Client: Which surface of the target does this nanobody cover? The target is an ester cyclase from an unclassified Bacteroidota bacterium, possibly just one domain of it.

Target sequence: MLHFWAQSGHRLPCSAGTRDKYLGAASPRHSPPRLMNAPTRTVRAFFEALNDHDADRAAQHVDPAYHGVDATRSALTVSREEARDEIRAGLTAFPDAVFTVEQCVAEPPYVSVYWTMEATHEGSFLNLPTTHRPVSVSGTGLFTVEDKQILHAVHLWSLAGLMRSAGLLPDLLDGSASPLDSTGPGE

Starting nanobody: QVQLQESGGGLVQAGGSLRLSCAASGNIDSDDPMGWYRQAPGKERELVAGIYSDGITNYADSVKGRFTISRDNAKNTVYLQMNSLKPEDTAVYYCAVSDNGGFRFARNIAYWGQGTQVTVSS

Here is the predicted structure of the unmutated complex.
Amino acid sequence: MLHFWAQSGHRLPCSAGTRDKYLGAASPRHSPPRLMNAPTRTVRAFFEALNDHDADRAAQHVDPAYHGVDATRSALTVSREEARDEIRAGLTAFPDAVFTVEQCVAEPPYVSVYWTMEATHEGSFLNLPTTHRPVSVSGTGLFTVEDKQILHAVHLWSLAGLMRSAGLLPDLLDGSASPLDSTGPGE
Amino acid sequence: QVQLQESGGGLVQAGGSLRLSCAASGNIDSDDPMGWYRQAPGKERELVAGIYSDGITNYADSVKGRFTISRDNAKNTVYLQMNSLKPEDTAVYYCAVSDNGGFRFARNIAYWGQGTQVTVSS
């Protein structure tokens, strides 16, 4: 059901009376309030650095005492240096990765982001065989920003979507793995 | 829909200066990264300079110290001051706007200007 929403209209409405840079009326990628608050600016700059494939610049937006939770993998990151190294490893595995912030909702100091990533699977990641296939991944991040730096984050992202687009799982949403496929009783 | 209008190109002697400007109109976010790419004959477009939502700038190594990018958010206009110009700076200069926050790679650019020619004679 999630991809139906993305396929049926892709743009999400902006909040009334303000323009949220990450929830914009004309483009979901341009929707901050009329004035972008400091936590949202930090998170935006972080994603800008990711899209430049600059792990060191991305880490500059991360607090030295950073604590991150990757809920998809049940993994913890307990320093800025670990976060930088994980970012670098991910960008190496997906050297053409482009992240799109589809929606962003802020209640300072919290910033919630729904993002998508398009990339090609060119390097080692999670012990998966390198597939050289285009991949598409969606995810969310809940960021806590203090003093213009990300102090805490919780990430949840679609590992099944990554594996499916890489050809390592059946596609559950397009019917290729559906038990109700057209090979049913009428044949 | 976004439209980009470049101006300020031309012919200049080596060692000289030019100032490019690019005014953006239409449905543009004043915090979207903006800047300049260039394309010399027979080459791919390459980054020259970008300015990001947090005011940070990024320059190609070949222009650091010689070129300065700046932005007037009230006018949605970006400027490129080009000093100490060299013949290898000869190219068509394109204004560019990103809609995903990245500017370092051409794949991140959502909108391109028509281009303005800069020619540096030796």

Consultant: It covers a largely helical, charge-rich patch that includes target Arg44, Glu48, Asn51, Asp52, His53 and Arg57, with a loop around Asp96 alongside. The binder's CDR1 forms salt bridges to target Arg44, CDR2 lies over Glu48, Asp52 and Arg57, and CDR3 hydrogen-bonds to Asn51 and Asp52. Numbering is sequential along each chain, with no antibody scheme. All structures and binding outcomes here are computed, and none is measured. Each design is compared with the parent, meaning the best design so far.

Client: What does p.Ile56Tyr do? In CDR2, binder Ile56 has no consistent contact with the target.

Consultant: It is predicted to boost binding greatly, and this design becomes the parent. The pose shifts, and Tyr56 rests against target Arg57. An aromatic ring offers arginine a broad, flat partner, which probably helps.

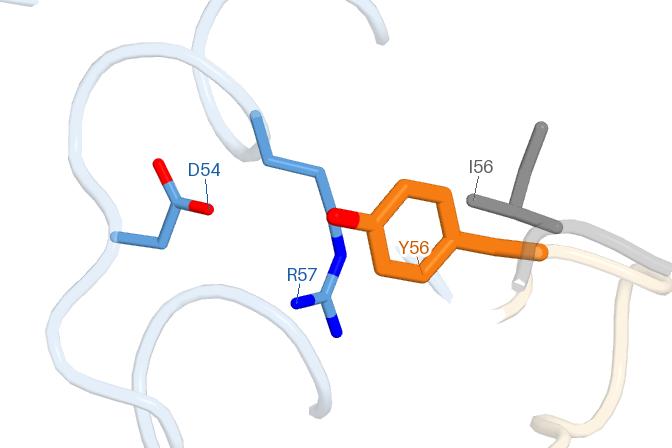
The p.Ile56Tyr site, with the old side chain in gray, the new one in orange, and target Asp54 and Arg57 in blue. Here and below, any dashes link polar atoms that lie close in one sampled model; the discussion ignores those that don't recur across predictions.

Client: And p.Gly102Asp? This CDR3 glycine only grazes target Glu48, Asn51 and Asp52.

Consultant: That design is expected to be a much weaker binder, so glycine stays. No reliable pose emerges. Plausibly, aspartate brings unwelcome bulk and negative charge near two target carboxylates, or the loop needs glycine's flexibility.

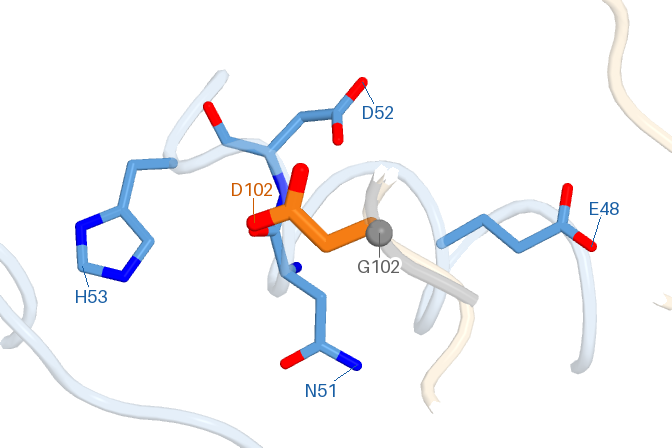
Mutation p.Gly102Asp overlaid on the parent's pose, near target Glu48, Asn51, Asp52 and His53.

Client: Binder Phe105, also in CDR3, sits against target Asp52 and His53. How does p.Phe105Tyr fare?

Consultant: It is predicted to diminish binding and is dropped. Tyrosine touches the same residues, so the contacts don't explain the loss. Its hydroxyl may be costly to remove from water.

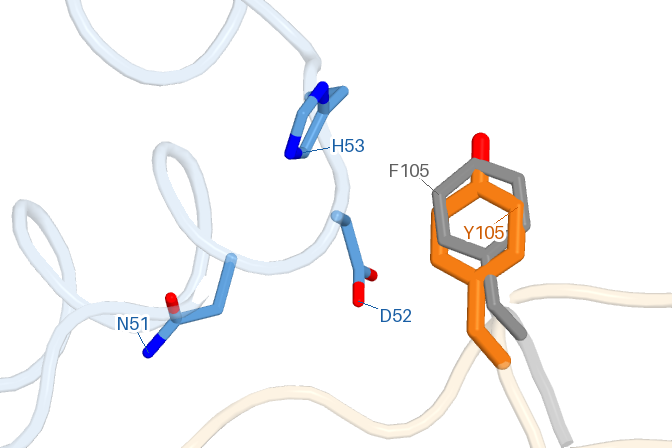
Mutation p.Phe105Tyr beside target Asn51, Asp52 and His53.

Client: What about p.Asn58Glu, where the CDR2 asparagine just brushes target Asp52?

Consultant: A far weaker binder is expected, and the parent stands. The variant cannot be placed with confidence, but repulsion between the new glutamate and target Asp52 is a reasonable guess.

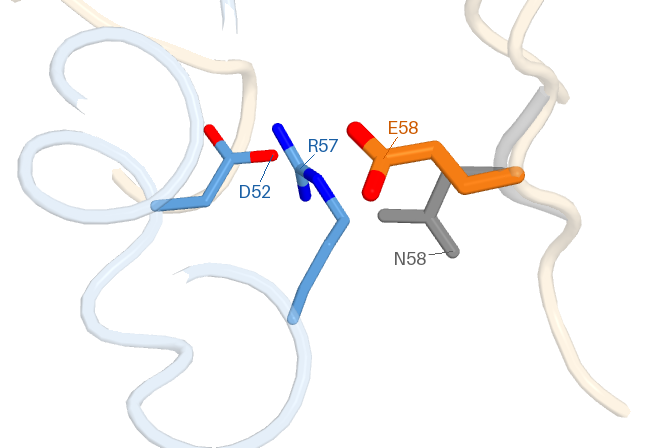
Mutation p.Asn58Glu superimposed on the parent's pose, with target Asp52 and Arg57.

Client: In CDR1, Asp32 forms a salt bridge with target Arg44. What happens with p.Asp32Glu?

Consultant: Predicted binding is essentially unchanged, and the parent keeps aspartate. Glutamate makes the same salt bridge, suggesting that this pairing tolerates an extra methylene.

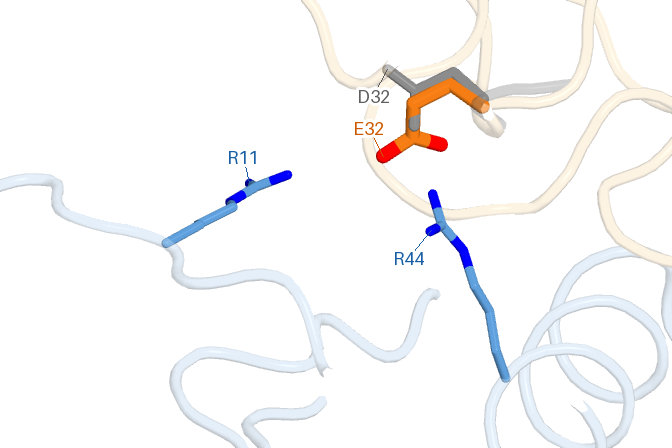
Mutation p.Asp32Glu with target Arg11 and Arg44.

Client: How about p.Tyr56Trp, replacing the binder ring that lies against target Arg57?

Consultant: This is predicted to diminish binding sharply, so tyrosine remains. Tryptophan still meets target Arg57, but binder Ser53 loses its packing against target Arg44. The larger ring may disturb how the rest of CDR2 sits.

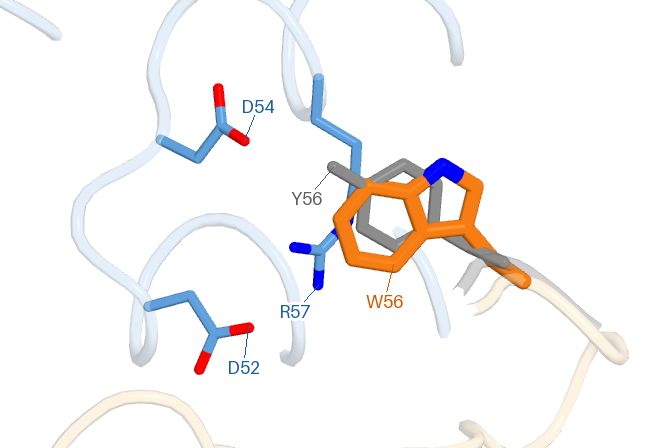
Mutation p.Tyr56Trp among target Asp52, Asp54 and Arg57.

Client: Tyr52 in CDR2 contacts target Glu48, Asp52 and Arg57, and hydrogen-bonds to that aspartate. What does p.Tyr52Phe give?

Consultant: The design is expected to be a stronger binder and takes over as parent. Phenylalanine loses the hydrogen bond but packs against the same residues. The ring apparently does the useful work, while the hydroxyl's bond may not repay the cost of shedding water.

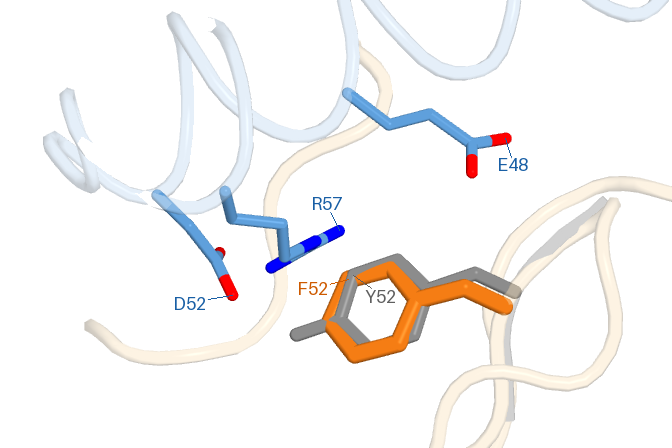
Mutation p.Tyr52Phe facing target Glu48, Asp52 and Arg57.

Client: Consider p.Asp54Tyr + p.Phe105His. Binder Asp54, in CDR2, touches target Ala45 and lies near the like-charged Glu48, while binder Phe105 meets target Asp52 and His53.

Consultant: Together they are predicted to diminish binding severely, and neither is kept. There is no trustworthy pose to inspect. Any relief of charge repulsion is seemingly outweighed, perhaps by tyrosine's bulk or histidine's polarity, but their effects can't be separated.

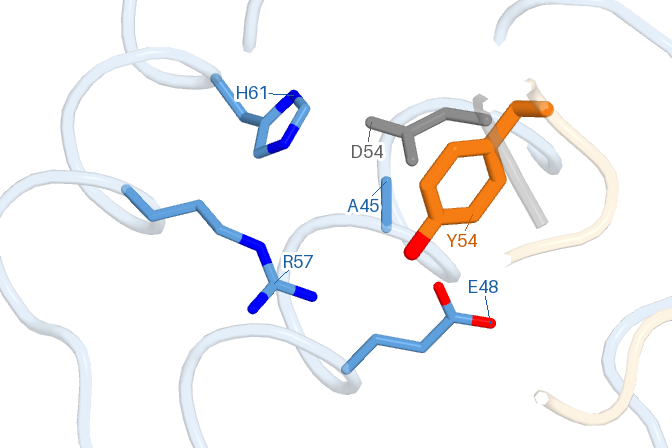
Mutation p.Asp54Tyr laid over the parent's pose, near target Ala45, Glu48, Arg57 and His61.

Client: What of p.Asp99Tyr + p.Phe103Tyr in CDR3? Binder Asp99 hardly reaches target Arg11, and the backbone of binder Phe103 hydrogen-bonds to target Asp52.

Consultant: This design is expected to be a much weaker binder, leaving the parent in place. Its placement is uncertain, so contacts offer no explanation. Either tyrosine might alter the loop's shape.

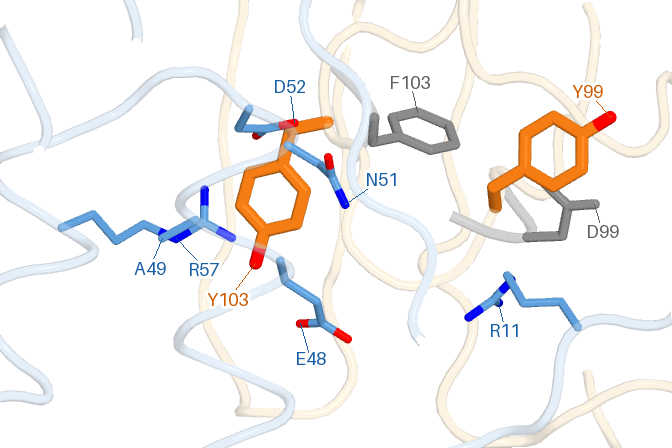
Mutations p.Asp99Tyr + p.Phe103Tyr on the parent's pose, with target Arg11, Glu48, Asn51, Asp52 and Arg57.

Client: And p.Asn100Leu + p.Arg104Val, in the same loop? Binder Asn100 makes a backbone hydrogen bond to target Asn51 and leans on Val98. Binder Arg104 lies against target Asp52, hydrogen-bonding through its own backbone and to the aspartate's.

Consultant: The pair is predicted to diminish binding greatly and is set aside. The binder moves, and its Leu100 only skims target Arg44, Asn51, Phe99 and Val101. Binder Val104 retains the packing and its own backbone bond, but loses the bond to target Asp52's backbone. Losing polar contacts probably hurts, though neither mutation can take the blame alone.

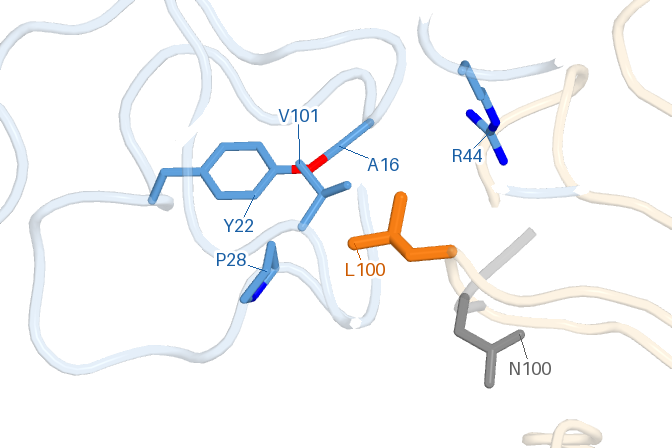
Mutation p.Asn100Leu, with the parent laid onto the new pose, near target Ala16, Tyr22, Pro28, Arg44 and Val101.

Client: Ser53 in CDR2 touches target Arg44 and hydrogen-bonds to Glu48 through both backbone and side chain. How does p.Ser53Thr compare?

Consultant: It is expected to make a far weaker binder, so serine stays. Threonine preserves the bonds to target Glu48 but packs against Arg41 instead of Arg44, and binder Asn100 loses contact with target Val98. The added methyl may nudge the interface out of register.

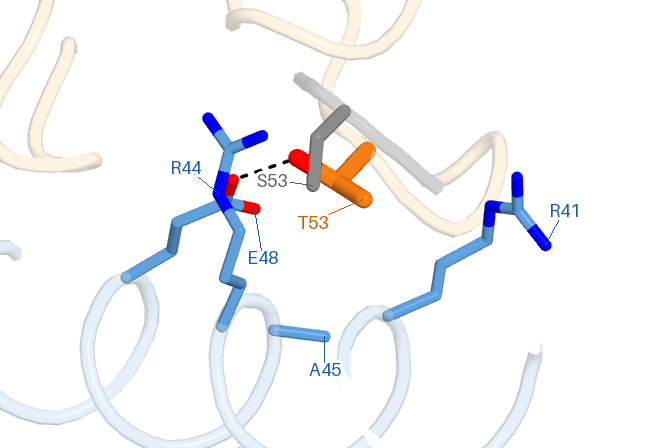
Mutation p.Ser53Thr alongside target Arg41, Arg44, Ala45 and Glu48.

Client: What does p.Asn100Ile do, given that binder asparagine's contacts with target Asn51 and Val98?

Consultant: It is predicted to diminish binding markedly and isn't carried forward. The backbone bond to target Asn51 survives, but the Val98 contact goes, and binder Ser53 loses its hold on target Arg44 and Glu48. A branched, nonpolar residue here seems to unsettle CDR2 as well as CDR3.

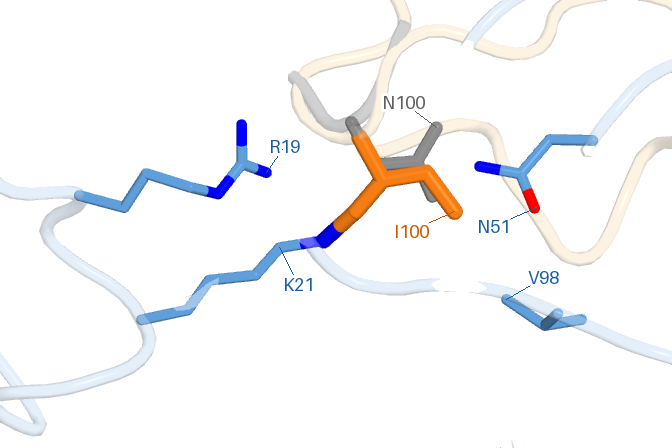
Mutation p.Asn100Ile, with the parent overlaid on the new pose, near target Arg19, Lys21, Asn51 and Val98.

Client: Take p.Arg107Asn + p.Asn108Phe. In CDR3, Arg107 rests on target Asp96, and Asn108 lightly touches target Asn51, Asp52 and Val98.

Consultant: A much weaker binder is expected, and the parent is retained. With no dependable pose, the cause is open. Removing a positive charge beside target Asp96 could hurt, as could introducing a large ring next door.

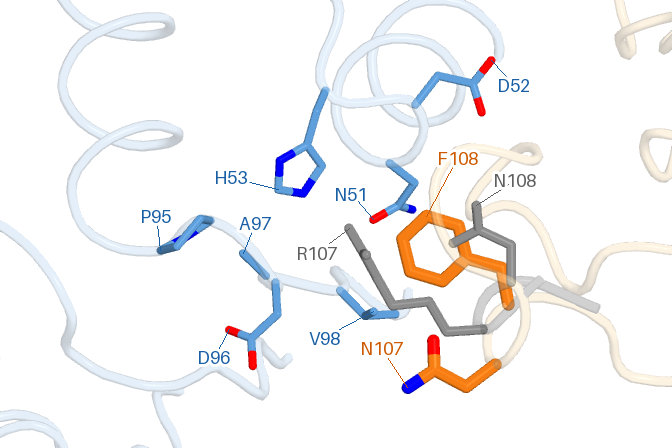
Mutations p.Arg107Asn + p.Asn108Phe on the parent's pose, with target Asn51, Asp52, His53, Asp96 and Val98.

Client: What if p.Tyr56Ile restores the starting residue, in place of the binder tyrosine against target Arg57?

Consultant: The reversal is predicted to diminish binding steeply, so Tyr56 stays. The binder no longer has a well-defined pose. That fits the idea that tyrosine helps seat CDR2, with binder Phe52 present too.

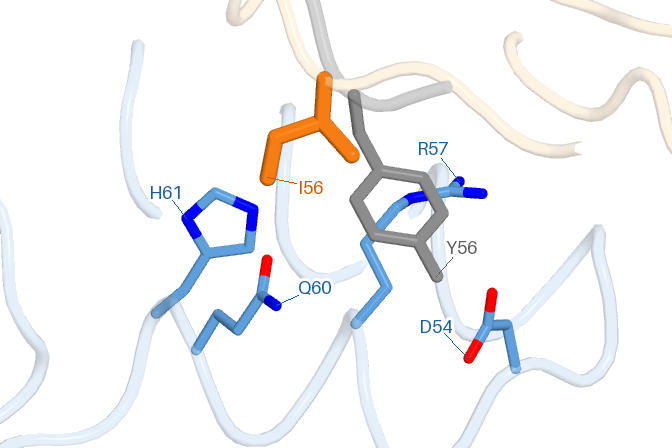
Mutation p.Tyr56Ile near target Asp54, Arg57, Gln60 and His61.

Client: How does p.Asp54Phe fare? This is again the binder aspartate touching target Ala45, close to Glu48.

Consultant: The design is expected to be a far weaker binder and is not kept. It yields no convincing pose. Both designs with an aromatic residue here fare badly, so a small polar side chain may suit the turn despite the nearby like charge.

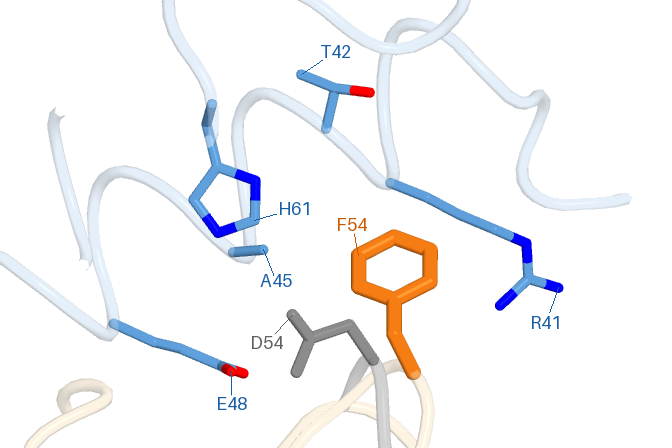
Mutation p.Asp54Phe placed on the parent's pose, with target Arg41, Thr42, Ala45, Glu48 and His61.

Client: What about p.Phe103Leu + p.Arg107Lys? Binder Phe103 bonds through its backbone to target Asp52, and binder Arg107 lies against target Asp96.

Consultant: They are predicted to boost binding, and both enter the parent. The pose shifts, with binder Leu103 keeping the backbone bond and Lys107 only brushing target Asp96. Binder Arg104 gains a hydrogen bond to the backbone of target His53. CDR3 may settle more favorably, but the credit can't be assigned to either mutation.

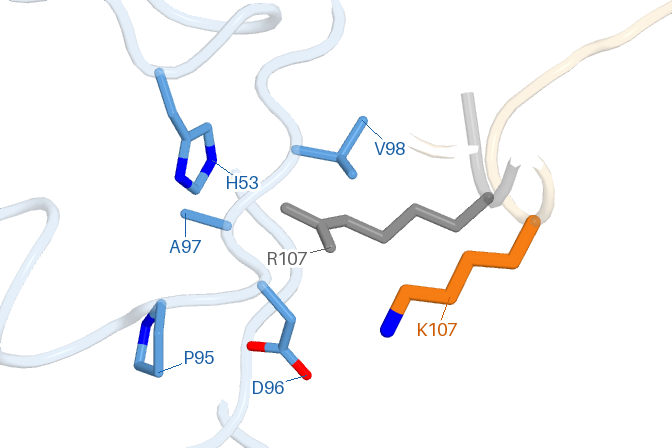
Mutation p.Arg107Lys beside target His53, Pro95, Asp96, Ala97 and Val98.

Client: And p.Tyr56Ile + p.Asn108Gly? Binder Tyr56 sits against target Arg57, while binder Asn108 now just grazes target Val98.

Consultant: This combination is predicted to diminish binding heavily, so the parent holds. In a shifted pose, Ile56 does reach target Arg57, while Gly108 makes no lasting contact. Binder Arg104 trades its hydrogen bond to target His53 for packing. Losing tyrosine probably contributes, given the earlier reversal, though glycine may matter too.

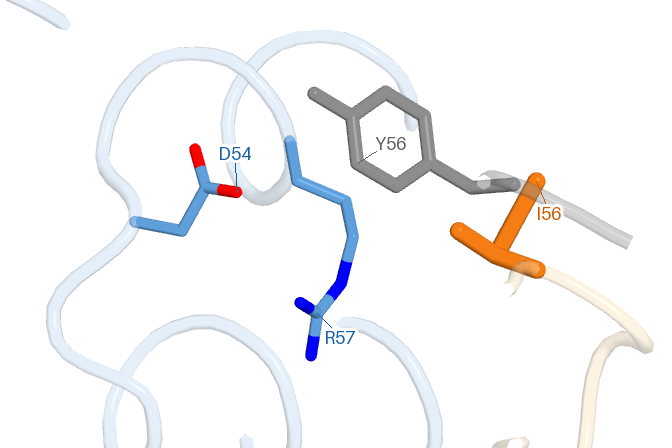
Mutation p.Tyr56Ile with target Asp54 and Arg57.

Client: Which design comes out best overall?

Consultant: The one carrying p.Tyr52Phe + p.Ile56Tyr + p.Phe103Leu + p.Arg107Lys. It is expected to be a much stronger binder than the start, and its interface is predicted with confidence.

Its sequence: QVQLQESGGGLVQAGGSLRLSCAASGNIDSDDPMGWYRQAPGKERELVAGIFSDGYTNYADSVKGRFTISRDNAKNTVYLQMNSLKPEDTAVYYCAVSDNGGLRFAKNIAYWGQGTQVTVSS

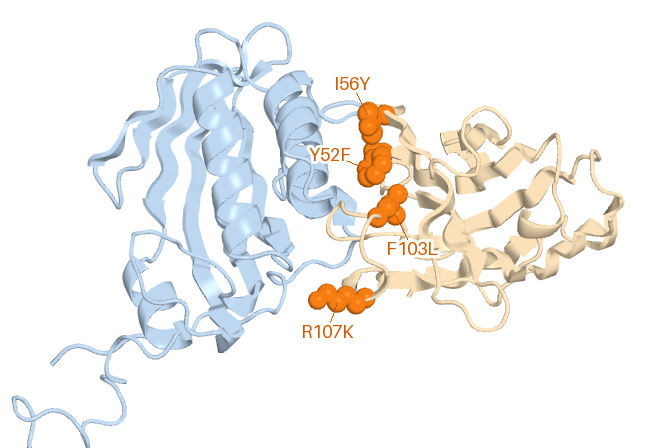
The whole final complex, with the target in pale blue, the binder in pale orange, and side chains that differ from the start as orange spheres.

Client: So what does this target want from a binder?

Consultant: The predictions favor closely fitted aromatic rings in CDR2: phenylalanine at 52 against target Asp52 and Arg57, and tyrosine at 56 against that same arginine. Binder Ser53 supplies small, polar bonding to target Glu48. In CDR1, Asp29 and Asp32 pair with target Arg44, and glutamate serves about equally at 32.

In CDR3, the favored design keeps Asn100, Gly102 and Arg104 in a loop that hydrogen-bonds along target Asn51, Asp52 and His53, largely through backbone atoms. Binder Phe105 lies against target His53, and binder Leu103 and Lys107 are favored as a pair.

The predictions disfavor new acids at binder positions 58 and 102, aromatics at 54, branched nonpolar residues at 100, and isoleucine or tryptophan at 56. Even an extra methyl at 53 or hydroxyl at 105 is predicted to diminish binding, so conservative mutations deserve caution on this surface.